The surface that this minibinder covered on a glutaredoxin-like protein from jawed vertebrates centered on a stretch of strand rich in phenylalanine, leucine and methionine. Around that greasy patch, helices and loops supplied lysines, arginines and an aspartate. All structures and binding effects described here were computed, and none was measured.

The target sequence: MYLLHYLNLGQSSKSVLELLLRRMSTHSKDLPVLTLFTKDSCTLCEEAKEELEPYRHRFMLQEVDITVPENSVWYERYKYDIPVFHLNGQFLMMHKVNFKILEKRLTKLEEESNQSA

The starting binder, 83 residues long: GLSPKERRELRDFLQQFISVIISEFFPDEDDDIVYEYMEELKALAREILESGNPGKFKSVMEPFLNRHGIDFDDAYEEHLEFQ

Predicted complex (target, then binder):
Amino acid sequence: MYLLHYLNLGQSSKSVLELLLRRMSTHSKDLPVLTLFTKDSCTLCEEAKEELEPYRHRFMLQEVDITVPENSVWYERYKYDIPVFHLNGQFLMMHKVNFKILEKRLTKLEEESNQSA
Amino acid sequence: GLSPKERRELRDFLQQFISVIISEFFPDEDDDIVYEYMEELKALAREILESGNPGKFKSVMEPFLNRHGIDFDDAYEEHLEFQ
């Protein structure tokens, strides 16, 4: 598709750049998913989200409210431990953010992504 | 026994220890198996908390670690690195 535009970068290069930027935006959605198991009125969960703000560019945050009926498995599993975090579906840490665990795991995934590219 | 503050600090310590054990020594383990290990470790942590005796930490945790080929001193040193 864009191979022909690749050979001629004049005015059409802005269109190719916009297409590539859209692809880059789609690839940014391929960041690891950090799942926060939470509920309404969870002070520790709110504190954890605030502490994670500097890291938001390195993952996609998914919040799971454990009190809604479809999440009853997570409620029974985690009701006494929230906030609980999974990274790409795998348990990472609970109760408080552990920045060294988070940094180590994010760095490992980022290195693996670079090697797979 | 322990004051309310000391009990909270012990609980925080034990929860951080569990997080380190699961994340560093079982990083690729199946999700259902990880949940079983978490429940075992949480039960051990509860035993320590209910005793009010932080000195039971090694004797209570070490049998679980040994069953999984984890040396207690290695686990404890790893935990300290994540503090």

The binder's first helix lay across the target's Phe91, Met93 and Met94. Its second helix reached the target's Arg77 and Asp81, and its fourth met Lys100 and Lys104. Each mutant was made from the parent, the best design up to that point, and compared with it.

The first mutant had phenylalanine in place of Gln16, which hydrogen-bonded to target Asn98, and lysine in place of Glu24, which formed a salt bridge with target Lys104. Together they were predicted to impair binding severely. No reliable bound arrangement emerged, so a lost hydrogen bond and repulsion between lysines remained only possible explanations.

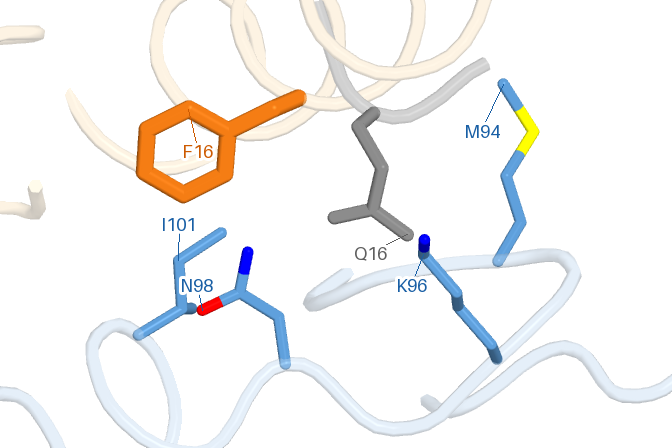
Phenylalanine (orange) in place of Gln16 (gray), with target Met94, Lys96, Asn98 and Ile101 in blue. The close-ups each come from a single predicted structure, whose polar contacts are dashed; the discussion ignores those that don't recur across predictions.

Valine in place of Glu24 changed the partner of target Lys104 on its own. Predicted binding stayed about level. The valine found no lasting contact, and the binder's Glu78 also lost its bridge to that lysine, suggesting that these charge pairs contributed little.

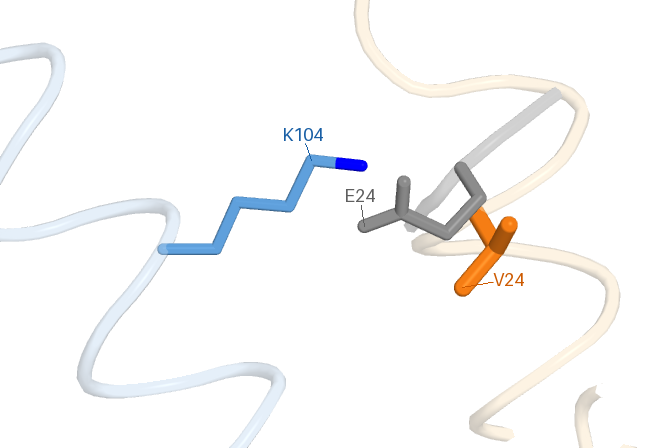
Valine in place of Glu24, with target Lys104.

Glutamine in place of Glu81 altered a fourth-helix residue whose backbone hydrogen-bonded to target Lys100. The prediction hardly moved. The glutamine only grazed that lysine, so the original bond was probably dispensable.

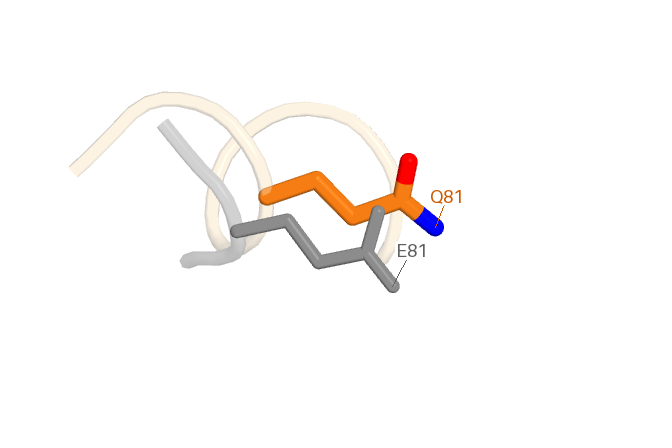
Glutamine in place of Glu81, with no target residue near enough to show.

Two first-helix edits came together: isoleucine in place of Gln15, which lay against target Met94 and His95, and leucine in place of Ile22, which rested on target Phe91. The pair was predicted to improve binding greatly, and this mutant became the parent. Both positions kept their partners, while the binder's Val20 and Ser23 gained contacts with target Ile101 and Leu92, respectively. A greasier, reshaped helix face may have settled more snugly on the strand, though neither edit could be credited alone.

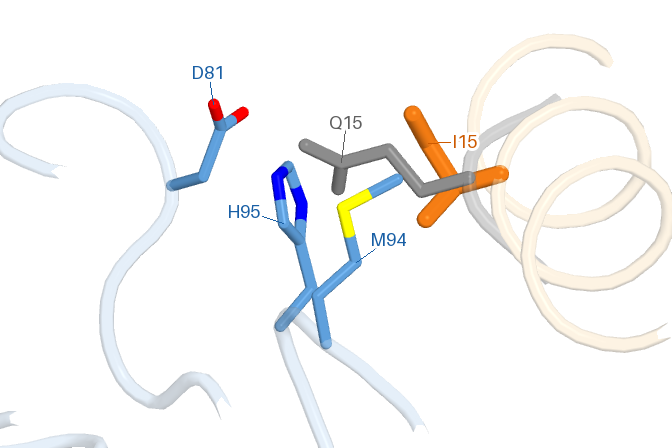
Isoleucine in place of Gln15, with target Asp81, Met94 and His95.

Tryptophan in place of Phe82 enlarged a ring that sat against target Lys100, Ile101 and Lys104. Modelled binding was essentially unchanged. Of those partners the tryptophan kept only Lys100, hinting that a close fit near the binder's tail mattered little.

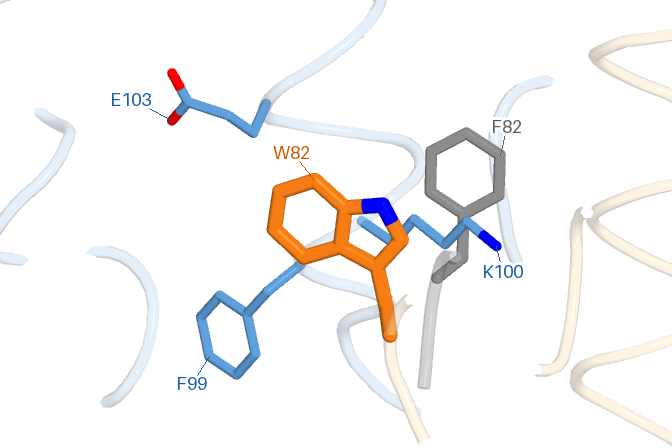
Tryptophan in place of Phe82, with the old binder overlaid on the new pose beside target Phe99, Lys100 and Glu103.

Leucine in place of Ser19 added bulk to the first helix, where the serine had lightly brushed target Phe91 through Met94 and Ile101. This was predicted to impair binding sharply. The leucine pressed against target Phe91, Met93 and Met94, but the binder's Ile18, Val20 and Ser23 all lost their packing. A bulky, wholly nonpolar side chain here may have propped its neighbors away from the surface.

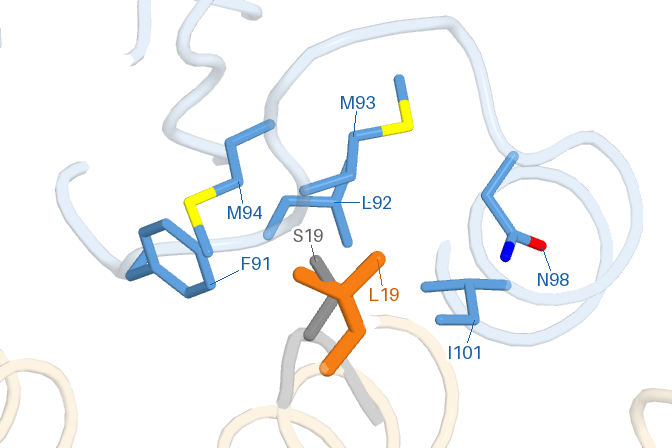
Leucine in place of Ser19, with target Phe91 through Met94, Asn98 and Ile101.

In the second helix, lysine went in place of Met38, which nestled among target Tyr78, Phe91 and Met94. The edit was predicted to impair binding. The lysine gained a salt bridge to target Asp81 but lost Phe91, and the binder's Glu24 stopped resting on target Lys104. The new bridge probably could not repay the cost of bringing a charge into greasy surroundings.

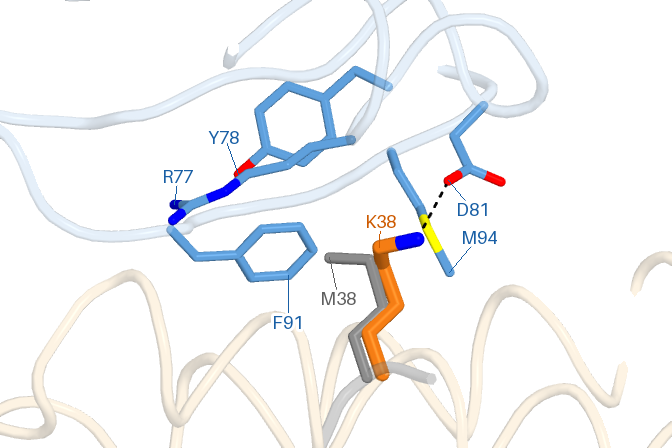
Lysine in place of Met38, with target Tyr78, Asp81, Phe91 and Met94.

Another mutant combined histidine in place of Pro27, a loop residue whose backbone bonded to target Gln90, with glutamate in place of Tyr35, which leaned on target Arg77. The combination was predicted to impair binding. The backbone bond survived, and Glu35 formed a salt bridge with that arginine while the binder's Asp32 lost its own. Trading one bridge for another may have left nothing to offset the missing aromatic ring, although losing proline's stiffness could also have hurt.

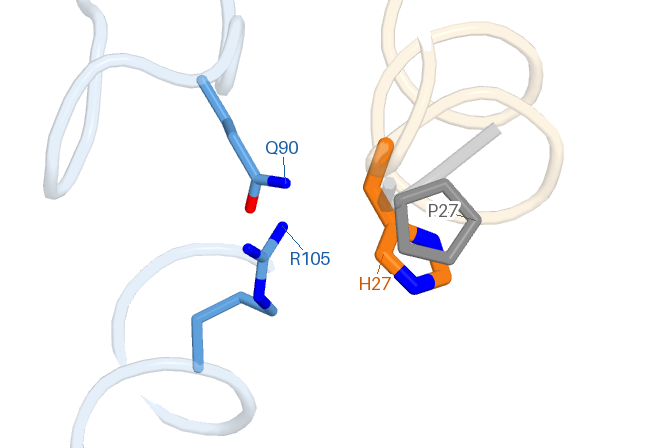
Histidine in place of Pro27, with target Gln90 and Arg105.

Leucine in place of Met38 offered a branched side chain at the position touching target Tyr78, Phe91 and Met94. It made no appreciable difference to predicted binding. Only the contact with target Met94 persisted. Set beside the lysine result, this suggested that nonpolar character mattered more here than the exact contacts.

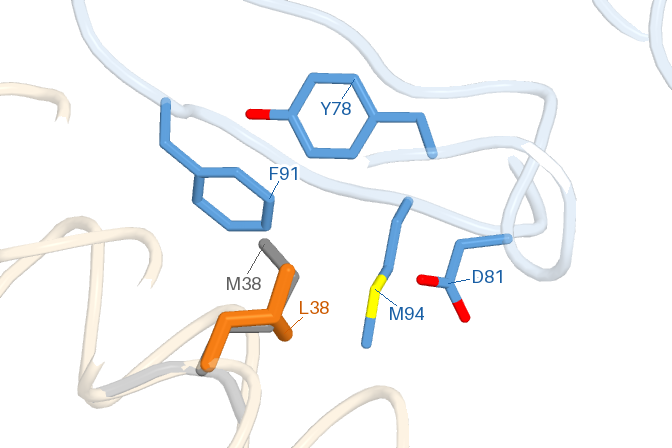
Leucine in place of Met38, with target Tyr78, Asp81, Phe91 and Met94.

Asparagine in place of Asp32 neutralized a second-helix residue that formed a salt bridge with target Arg77. Computed binding held steady. The asparagine hydrogen-bonded to the same arginine, apparently an adequate substitute.

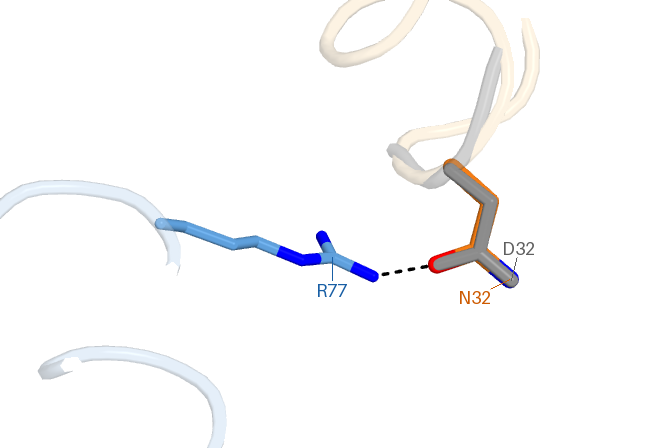
Asparagine in place of Asp32, with target Arg77.

Lysine in place of Tyr35 exchanged the ring lying on target Arg77 for a flexible, positive side chain. It was predicted to impair binding heavily. The lysine still lay against the arginine, so the contacts alone did not explain the drop. An aromatic ring can stack on arginine's flat charged group, and lysine probably gave up that interaction while adding repulsion.

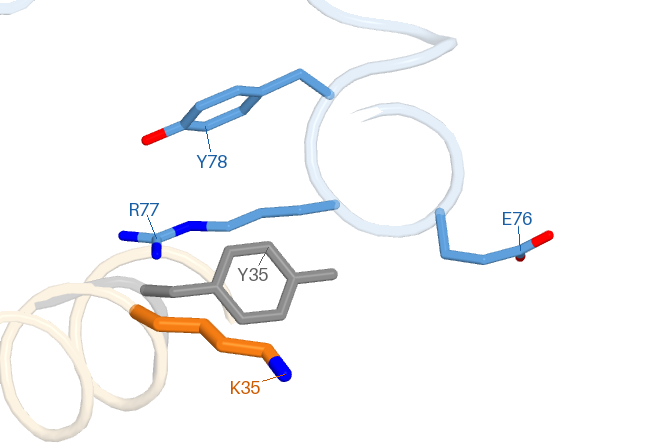
Lysine in place of Tyr35, with target Glu76, Arg77 and Tyr78.

Serine in place of Ile15, which covered target Met94 and His95, was paired with glutamate in place of Ser19, which skimmed the target's strand. These edits were predicted to impair binding. Ser15 hydrogen-bonded to target His95, and Glu19 touched target Met93 and bonded to the backbone of Met94. However, the binder's Gln16 lost its bond to target Asn98, and its Val20 left target Ile101. Reduced nonpolar packing or a charge beside the greasy strand could have been responsible.

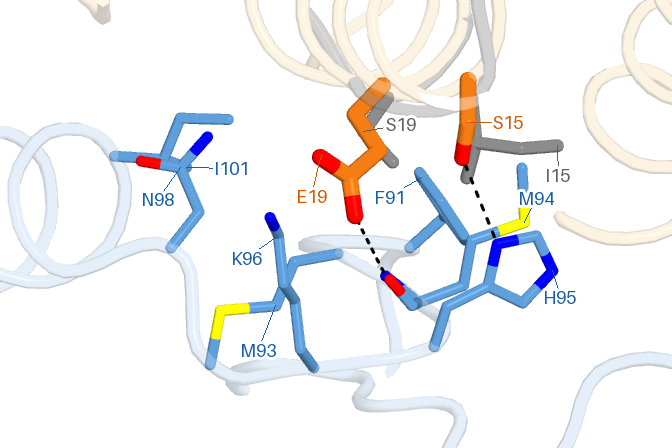
Glutamate in place of Ser19 and serine in place of Ile15, with target Met93, Met94, His95 and Asn98.

Glutamine in place of Asp31 lengthened and neutralized a second-helix residue that had only glancing contact with target Trp74, Arg77, His86 and Gly89. The edit was predicted to improve binding and was carried forward. The glutamine lay against target Gln90 and hydrogen-bonded to the backbone of Phe91, probably because its extra length brought the strand within reach.

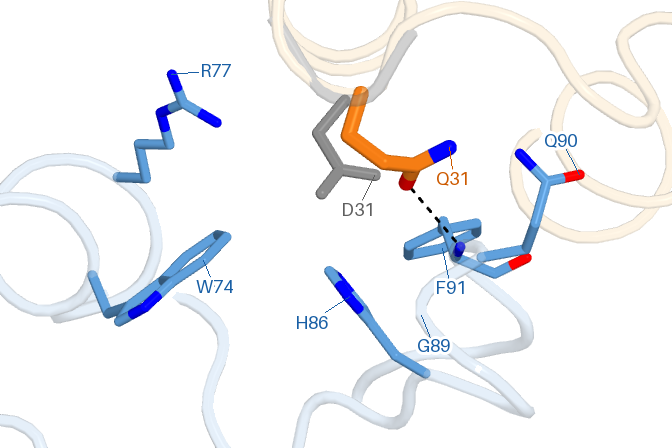
Glutamine in place of Asp31, with target Trp74, Arg77, His86, Gly89, Gln90 and Phe91.

Isoleucine in place of Glu29, a loop residue just grazing target Gln90, came with aspartate in place of Phe82, the ring against target Lys100, Ile101 and Lys104. Predicted binding was much like the parent's. Ile29 made no consistent contact, and Asp82 kept only target Lys100. Meanwhile the binder's Ser23 bonded to the backbone of target Leu92, and its Lys42 settled against target Asp81. Either those gains compensated, or the ring had contributed little.

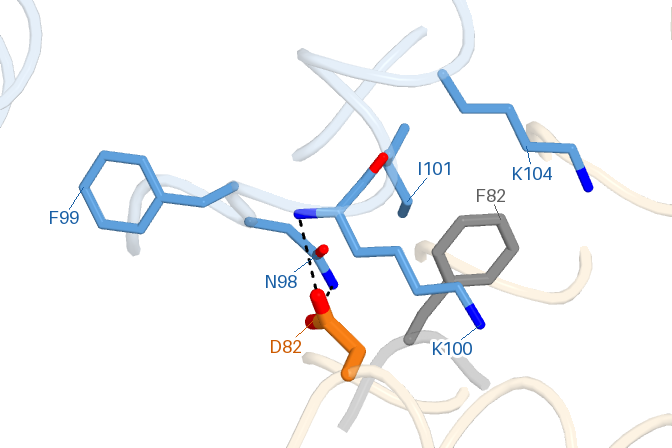
Aspartate in place of Phe82, with target Asn98, Lys100, Ile101 and Lys104.

Asparagine in place of Ser19 put an amide where the serine, in this parent, rested on target Phe91 and Met93. It was predicted to improve binding, and the mutant became the parent. The asparagine touched target Met93 and hydrogen-bonded to the backbone of Met94. The binder's Lys42 gained packing on target Asp81 and Met94, and its Phe82 backbone bonded to target Asn98, though its Val20 lost target Ile101. A compact, neutral amide may have satisfied the strand's backbone without leucine's greasy bulk or glutamate's charge.

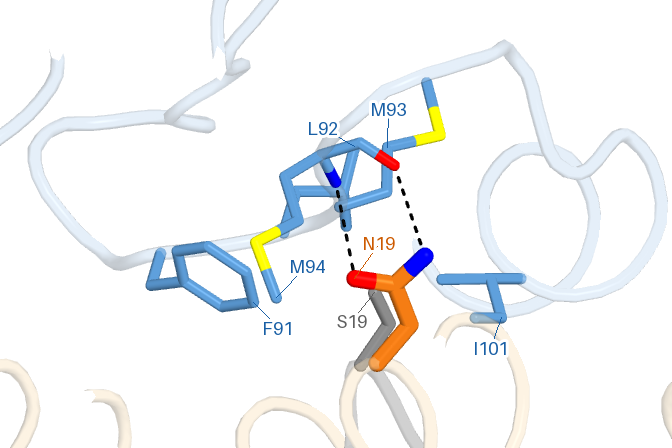
Asparagine in place of Ser19, with target Phe91 through Met94 and Ile101.

Threonine in place of Asn19 and glutamate in place of Gln31 changed the residues bonded to the target's backbone at Met94 and Phe91, respectively. Expected binding was about the same, and the parent was kept. Thr19 lay on target Phe91 and Met93 without the backbone bond, which the binder's Gln16 took up after leaving target Asn98. Glu31 kept its position's bond and lay against target His86, Gln90 and Phe91, while the binder's Lys42 lost its packing. Preserving both links to the strand may have evened things out.

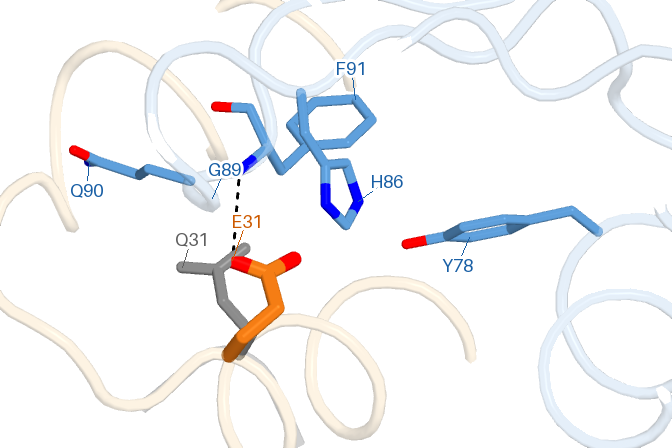
Glutamate in place of Gln31, with target Tyr78, His86, Gln90 and Phe91.

The best design overall carried isoleucine in place of Gln15, asparagine in place of Ser19, leucine in place of Ile22 and glutamine in place of Asp31. Its interface was modelled with confidence, and it was predicted to bind far better than the start.

Its sequence: GLSPKERRELRDFLIQFINVILSEFFPDEDQDIVYEYMEELKALAREILESGNPGKFKSVMEPFLNRHGIDFDDAYEEHLEFQ

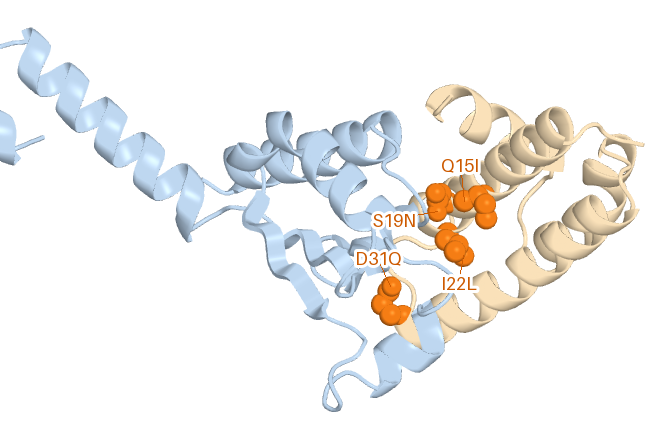
The whole final complex, with the target pale blue, the binder pale orange and the side chains that differ from the start as orange spheres.

Against this target, the predictions favored a binder that covered the strand's greasy side chains and hydrogen-bonded to its backbone. The binder's Ile15 and Leu22, introduced as a pair, supplied nonpolar cover for target Met94 and Phe91, joined by methionine or leucine at position 38. Binder position 19 suited a compact, neutral polar residue such as asparagine, position 31 a polar side chain long enough to reach the backbone of target Phe91, and position 35 a tyrosine against target Arg77.

Binder positions 24, 29, 32, 81 and 82 each tolerated substitution. The predictions argued against leucine at 19 and lysine at 35 or 38. They also disfavored phenylalanine at 16, lysine at 24, serine at 15, histidine at 27 and glutamate at 19 or 35, though less certainly, since these appeared only in pairs. Above all, they favored keeping the central packing intact over trading it for a new salt bridge.